# A helical minibinder against gamma-glutamylcyclotransferase

The most distinctive residue of this site is a glutamate at the end of a proline-rich loop, where it offers a negative charge among prolines and tyrosines. It belongs to the target, a gamma-glutamylcyclotransferase from Gammaproteobacteria. The binder is a helical protein of 75 residues.

Target sequence: MYDSNATEQKLKSDYLFVYGTLRGTCESDAHKEYLRGADFVSPAKIRGKLYLVDYYPGLVLSETEHWALGEVYLIENEAQLHDLDVYEGCAKNSPQPHEYERRIVSAVLSSGENINAWAYIYKQDTSKFKLIESGDFLEK

Starting binder: MTHAELTLLYTRERRLLNHLKYDREAEIRRAGGPDAAEELRRLKERADRARAALEAEYWEEAPRVLAEERRAAGQ

Predicted complex (target, then binder):
Amino acid sequence: MYDSNATEQKLKSDYLFVYGTLRGTCESDAHKEYLRGADFVSPAKIRGKLYLVDYYPGLVLSETEHWALGEVYLIENEAQLHDLDVYEGCAKNSPQPHEYERRIVSAVLSSGENINAWAYIYKQDTSKFKLIESGDFLEK
Amino acid sequence: MTHAELTLLYTRERRLLNHLKYDREAEIRRAGGPDAAEELRRLKERADRARAALEAEYWEEAPRVLAEERRAAGQ
Repeated sequence: MYDSNATEQKLKSDYLFVYGTLRGTCESDAHKEYLRGADFVSPAKIRGKLYLVDYYPGLVLSETEHWALGEVYLIENEAQLHDLDVYEGCAKNSPQPHEYERRIVSAVLSSGENINAWAYIYKQDTSKFKLIESGDFLEK
Repeated sequence: MTHAELTLLYTRERRLLNHLKYDREAEIRRAGGPDAAEELRRLKERADRARAALEAEYWEEAPRVLAEERRAAGQ
């Protein structure tokens, strides 16, 4: 349940936006392992830039007109979200510094509706990485 | 190498090991065949050993690197 006057840091969500190797369309077993039991909701996009960090992308939130394309899932429970944090290396006990931080973002669903969803935001310098101009990791 | 650099290198190498495992699993499943289950089991064992070795190296080195970095910074 969301508090209408909460800051971004206080917001919570049952939804997760994924834009890289966890997308259902990436044909990898990582999706089956970490999003098992989660329900696909919609294709979606958020305002931000995708960078090709290596074989995987990093998302940086941006006020520009860039869009990052992805998918929204309804997360089954907090244990699933914790396992995702471990997978992404940003759980509380993961070694620091973390490559990603989990934050609430505003995702635009294919319907045009906005929802608040968790997303893994890249926290390290991206100046040496290639911008994925399409905003779509599958069109890099 | 700083402690931050070592930690990020470890994180990225761990991601690479996972990626290679998942890619190979997908290949084995697509190809199918009578040996697929055994191949998947062997892959998991190999991947687990590689990950454990990587973790052992990191945890052996990281505290020492951090302590030396703090000492050099006068902290």

Every structure and outcome here is a computed prediction, untested by experiment. Each variant makes one swap in the parent, meaning the best design so far. The binder's first helix lies across the site, reaching from the target loop around Pro97 and Glu99, past Tyr55, to Asp29. Its second helix meets the target at Pro95.

## 1. L8R

Given L8R, the model expects much weaker binding. In the parent, Leu8 of the first helix rests against the target's Pro97, Glu99 and Gln124. With arginine, no reliable complex emerges. A positive charge near Glu99 looks attractive, but the spot probably suits a compact, nonpolar side chain better. The starting design remains the parent.

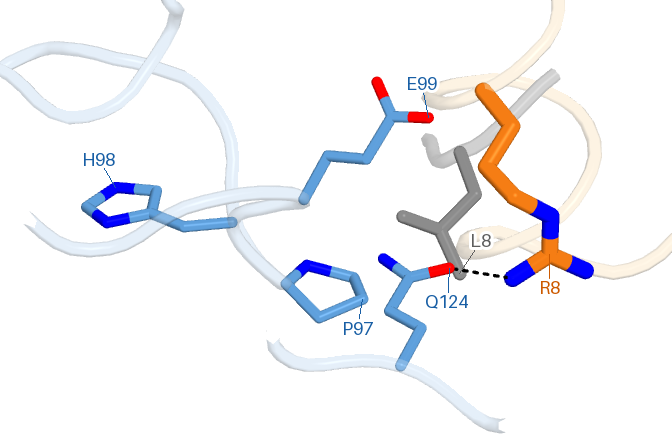
The L8R swap, with the old side chain in gray, the new one in orange, and target residues Pro97, His98, Glu99 and Gln124 in blue. Each close-up shows one of several predicted models, with close polar atoms joined by dashes; only those that persist from model to model count as bonds in the text.

## 2. R14H

It seems that R14H, placed in the parent, is unfavorable to predicted binding. Arg14, on the first helix, hydrogen-bonds to the backbone of the target's Val86 and Tyr87. The shorter histidine makes no lasting contact, although this variant alone cannot show that the lost bonds cause the decline. The swap is dropped.

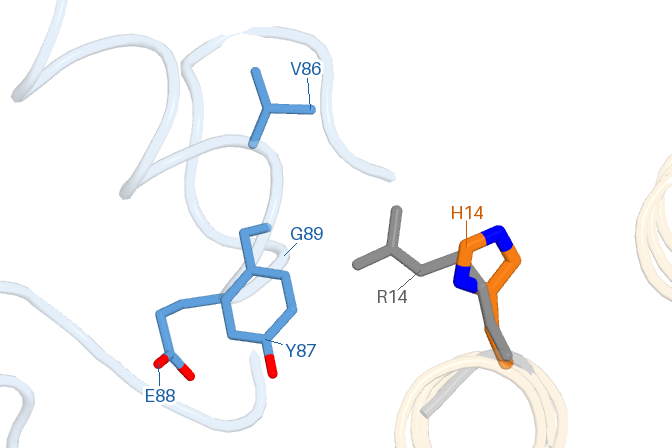
R14H beside target residues Val86, Tyr87, Glu88 and Gly89.

## 3. Y58V

Grafting Y58V onto the parent greatly loosens its modelled grip. Tyr58, on the second helix, lies against the target's Pro95, and with valine the binder's placement becomes uncertain. Aromatic rings make good partners for proline, and a small branched side chain plausibly cannot cover the same surface. Tyr58 stays.

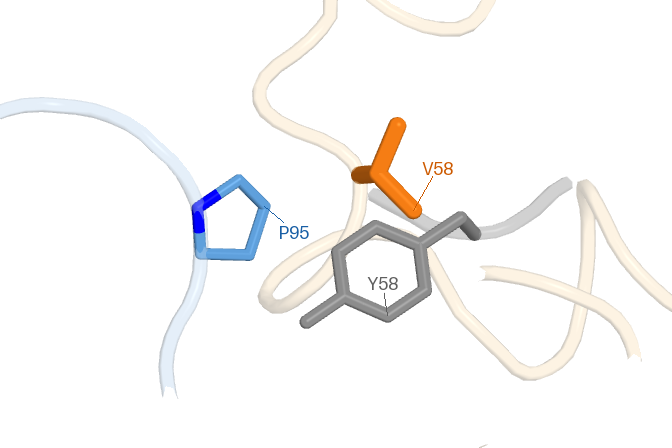
Y58V near the target's Pro95, with the variant laid onto the parent's pose.

## 4. L8Q

With L8Q, expected binding is sharply diminished. Glutamine replaces the leucine that sits against the target's Pro97, Glu99 and Gln124, and the model finds no dependable arrangement. Since glutamine is neutral, arginine's charge cannot be the whole explanation for variant 1. Loss of nonpolar surface would fit both results. The parent keeps Leu8.

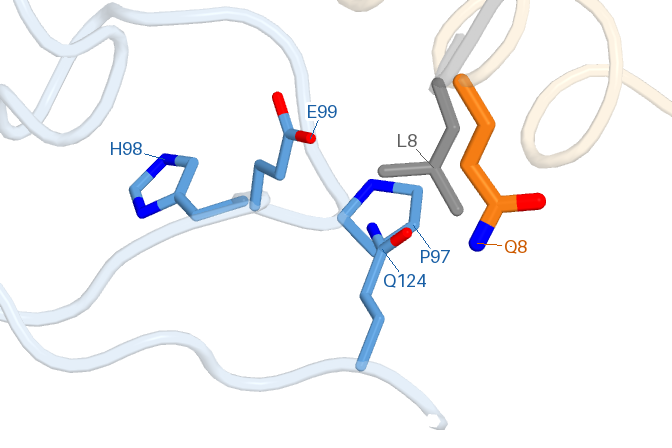
L8Q among target residues Pro97, His98, Glu99 and Gln124.

## 5. L40K

In the parent, L40K appears favorable to predicted binding. Position 40 is on the second helix, and neither leucine nor lysine touches the target consistently. Elsewhere, the binder's Arg12 is no longer close to the target's Lys128, which may ease a repulsion between positive charges. The contacts do not explain how so distant a swap would bring that about. L40K is carried forward in the new parent.

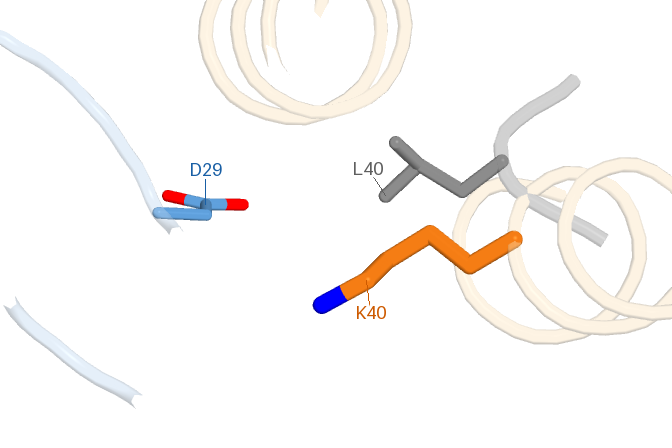
L40K shown with the target's Asp29.

## 6. R64K

Grafting R64K onto the parent leaves its computed grip essentially unchanged. This second-helix position makes no sustained contact with the target as either arginine or lysine. The swap preserves a long, positive side chain away from the interface, which probably explains the indifference. It is not kept.

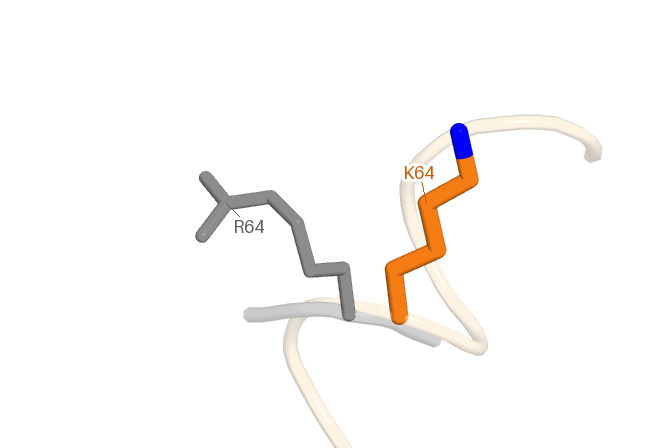
R64K, with no target residue close enough to be drawn.

## 7. L16H

Given L16H, the model expects binding that is about the same. Leu16, in the first helix, leans on the target's Tyr55 and hydrogen-bonds to it through the binder's backbone. Histidine only grazes that tyrosine, so this contact can apparently loosen at little cost. With no clear gain, the parent is unchanged.

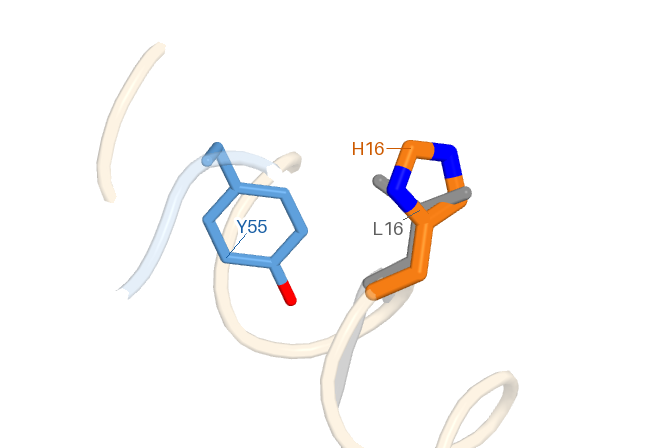
L16H next to the target's Tyr55.

## 8. R29H

R29H seems strongly unfavorable to predicted binding. Arg29, at the far end of the first helix, forms a salt bridge with the target's Asp29 despite the nearby positive charge of the target's Lys32. The histidine variant has no trustworthy docked position. Histidine is shorter and mostly uncharged at neutral pH, so it probably cannot secure this end of the helix. Arg29 is retained.

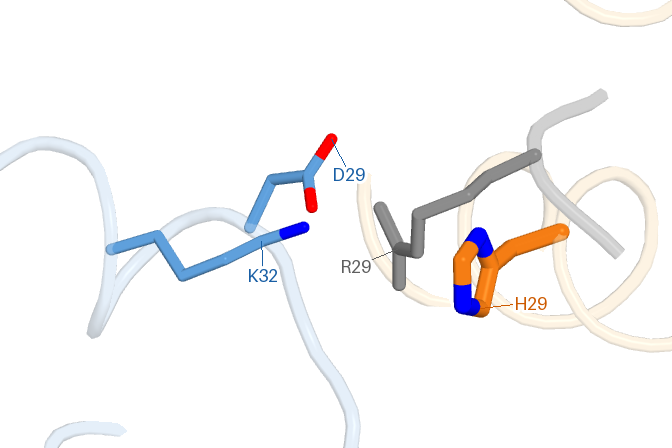
R29H facing the target's Asp29 and Lys32.

## 9. R15W

Putting R15W into the parent loosens its modelled hold. Arg15 sits in the middle of the first helix, forming salt bridges with the target's Glu88 and Glu99 and lying against Tyr56 and Tyr100. It also hydrogen-bonds to the backbone of Glu88, and through its own backbone to Tyr55.

Tryptophan fits against the target's Tyr56, Tyr87, Glu88 and Tyr100 and hydrogen-bonds to Glu99, but the salt bridges and the bonds to Glu88 and Tyr55 are gone. The binder's Thr7, Thr11 and Arg29 gain contacts, while its Asn18 leaves the target's Tyr87. The new contacts apparently cannot make up for a positive charge between two glutamates. The swap is discarded.

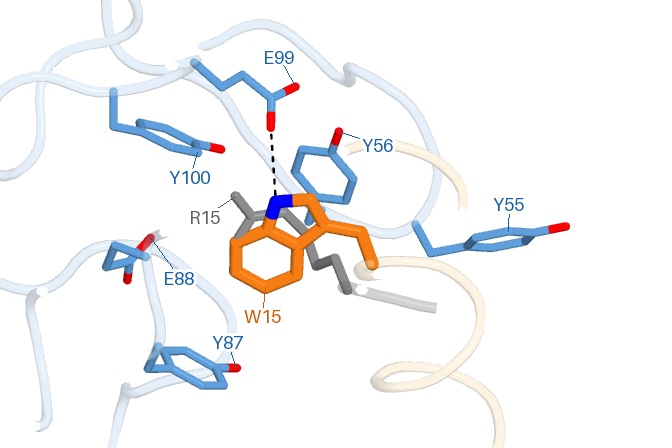
R15W among target residues Tyr55, Tyr56, Tyr87, Glu88, Glu99 and Tyr100.

## 10. R12Q

With R12Q, the model expects diminished binding. Arg12, on the first helix, makes a salt bridge with the target's Glu99 and a hydrogen bond to Tyr122. Glutamine still hydrogen-bonds to Glu99, but it has no charge and loses the link to Tyr122. Both the charge and the reach of arginine are likely useful, and it stays.

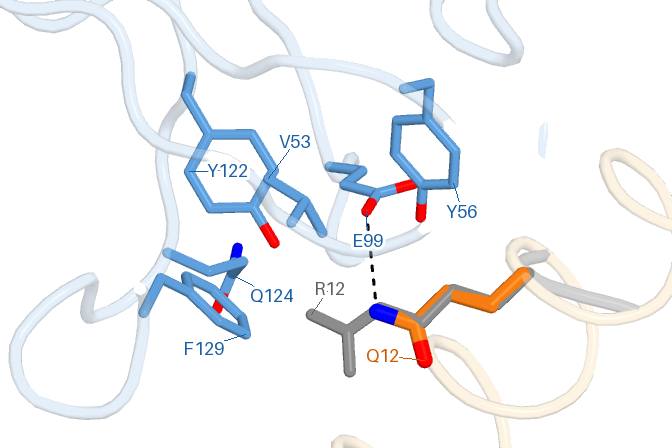
R12Q with nearby target residues including Tyr56, Glu99, Tyr122 and Gln124.

## 11. L8R

Placed in the parent that now carries Lys40, L8R looks highly unfavorable to predicted binding. Leucine's fit against the target's Pro97, Glu99 and Gln124 again gives way to an unreliable complex. Whatever L40K contributes, it does not make arginine acceptable here, and Leu8 remains.

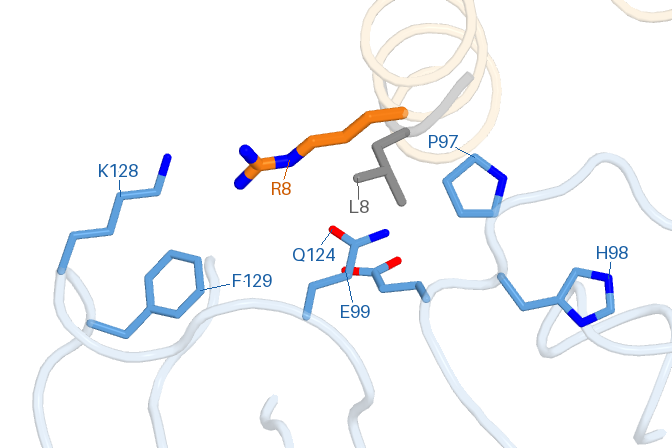
L8R with surrounding target residues including Pro97, Glu99, Gln124 and Lys128.

## 12. R14V

Grafting R14V onto the parent leaves its predicted grip much as it was. Valine cannot reproduce arginine's hydrogen bonds to the backbone of the target's Val86 and Tyr87, and it has no persistent contact of its own. Those bonds therefore look dispensable, at least in this parent. Histidine lost them too and fared worse in the earlier parent, a difference the contacts leave unexplained. Arg14 stays.

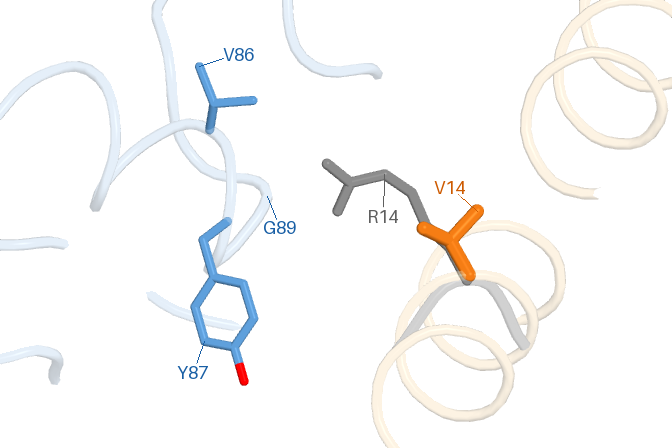
R14V near target residues Val86, Tyr87 and Gly89.

## 13. L8N

Given L8N, expected binding is far weaker. Asparagine is close to leucine in shape, yet the fit against the target's Pro97, Glu99 and Gln124 is replaced by no convincing pose. Long, medium and short polar side chains have now all fared alike, which suggests that leucine's hydrophobic character is what matters. The swap is dropped.

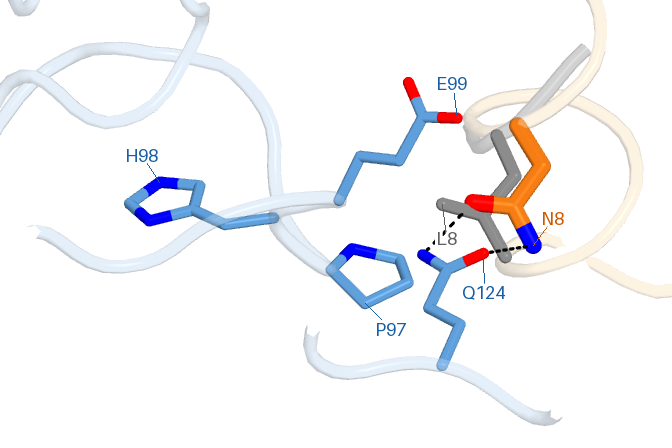
L8N beside target residues Pro97, His98, Glu99 and Gln124.

## 14. N18L

It seems that N18L is very unfavorable to modelled binding. Asn18, on the first helix, rests against the target's Tyr87 in the parent. Leucine might seem a natural partner for an aromatic ring, but the model cannot place this variant with confidence. The position may need a small or polar side chain, though the contacts do not settle why. Asn18 is kept.

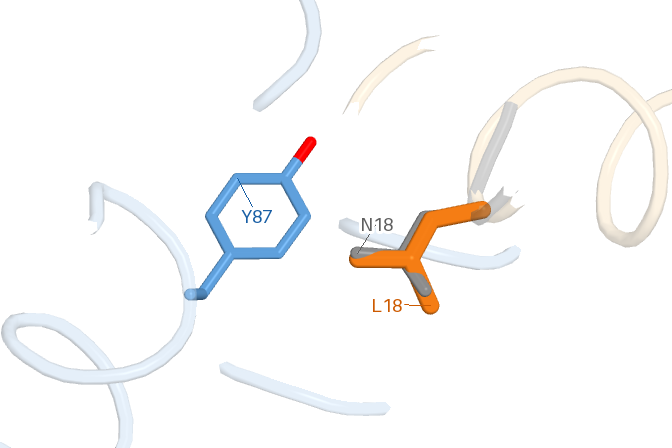
N18L next to the target's Tyr87.

## 15. K21D

Introducing K21D greatly loosens the parent's predicted grip. Lys21, on the first helix, only brushes the target's Glu33, and aspartate makes no regular contact. The binder's Arg14 also loses its bond to the backbone of the target's Val86. These small changes hardly account for so large a decline. A plausible cause is the reversal of charge opposite an acidic surface, which could matter without close contact. Lys21 stays.

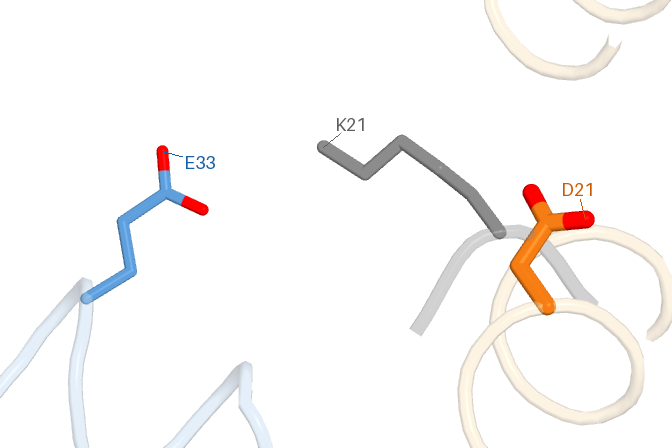
K21D near the target's Glu33.

## 16. L16D

Given L16D, the model expects reduced binding. Aspartate still touches the target's Tyr55, but it loses leucine's backbone hydrogen bond and presses against the like-charged Asp54. The binder's Arg15 loses its own bond to Tyr55, and Arg14 lets go of Val86 and Tyr87, while His19 gains a contact with the target's Tyr56. Repulsion from Asp54 may be nudging the helix out of place. The swap is not kept.

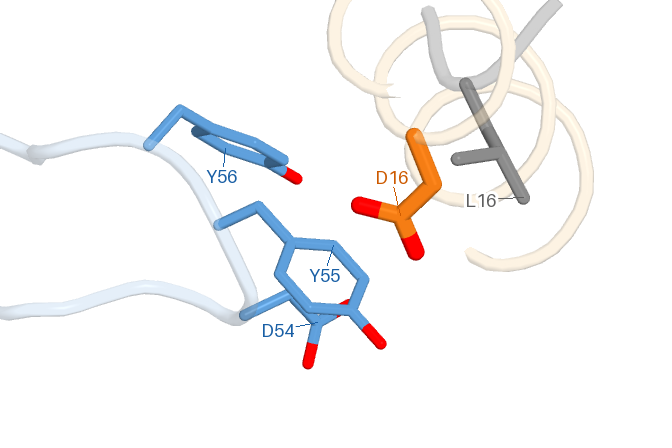
L16D with target residues Asp54, Tyr55 and Tyr56.

## 17. L16T

L16T, placed in the parent, appears unfavorable to predicted binding. Threonine keeps both the contact with the target's Tyr55 and the backbone hydrogen bond, so the contacts offer no explanation. Threonine and aspartate are both short and relatively poor helix formers, which might explain why they do worse here than leucine or histidine. The parent keeps Leu16.

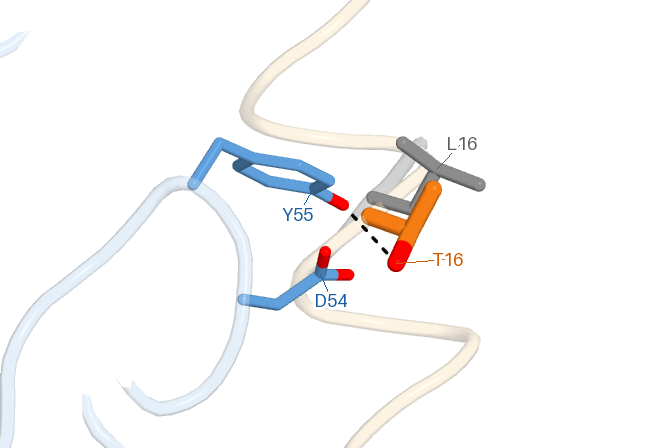
L16T beside the target's Asp54 and Tyr55.

## 18. D23T

Grafting D23T onto the parent greatly improves its modelled grip. Asp23, on the first helix, has no stable contact with the target, and threonine merely skims the target's Ser28. The larger change is at the binder's neighboring Tyr22. It trades its hydrogen bond to the target's Glu33 for one to Tyr34, settles against Glu33, and forms a backbone-to-backbone hydrogen bond with Asp29.

Removing a negative charge near the target's acidic Glu27 and Asp29 may let this part of the helix sit closer. The binder's Asn18 leaves the target's Tyr87, so that contact alone is unlikely to explain variant 14. D23T is carried forward.

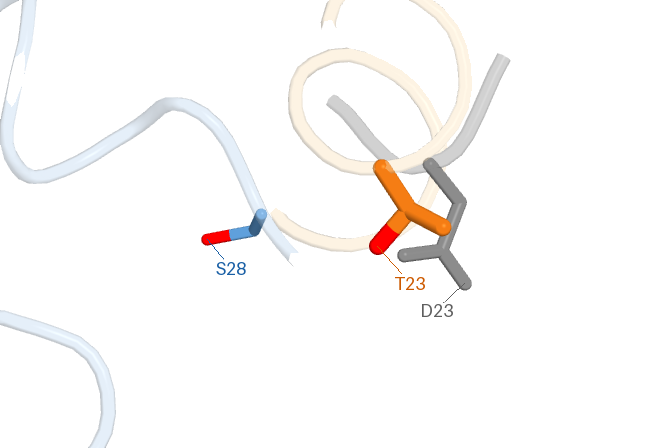
D23T next to the target's Ser28.

## The resulting design

The best design overall combines L40K and D23T. Its interface is modelled with confidence, and it is predicted to bind far better than the starting design.

Final binder: MTHAELTLLYTRERRLLNHLKYTREAEIRRAGGPDAAEEKRRLKERADRARAALEAEYWEEAPRVLAEERRAAGQ

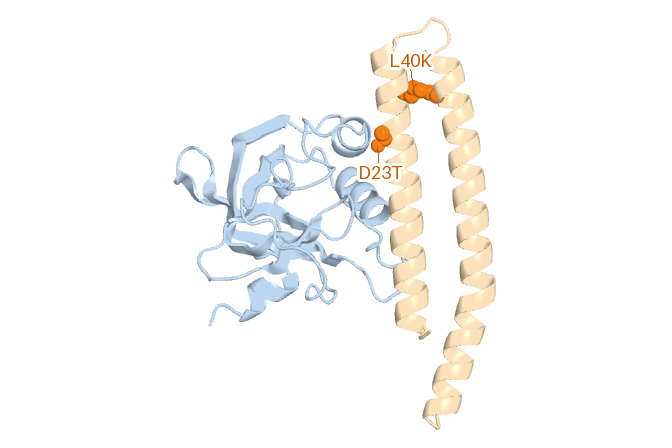
The whole final complex, with the target in pale blue, the binder in pale orange, and the changed side chains Thr23 and Lys40 as orange spheres.

## What the target wants from a binder

At the target's proline-rich loop, the predictions favor nonpolar cover: leucine at binder position 8 against Pro97, and an aromatic ring at 58 against Pro95. They favor long, positive side chains at the target's acids, with Arg12 at Glu99, Arg15 between Glu88 and Glu99, and Arg29 at Asp29.

The binder's Tyr22 also appears to carry the interface, nestling against the target's Asp29, Ala30, Glu33, Tyr34 and Tyr87, although it is never swapped itself. Around it, the model prefers neutral threonine at 23 and retains lysine at 21 and asparagine at 18. Leucine or histidine serves at 16, valine is tolerated at 14, and lysine at 40 helps for unclear reasons.

The predictions argue against polar residues at 8, valine at 58, leucine at 18, threonine at 16, histidine at 14, and loss of positive charge at 12, 15 or 29. They also disfavor aspartate at 16, 21 and 23, probably because the target surface opposite is already rich in negative charge.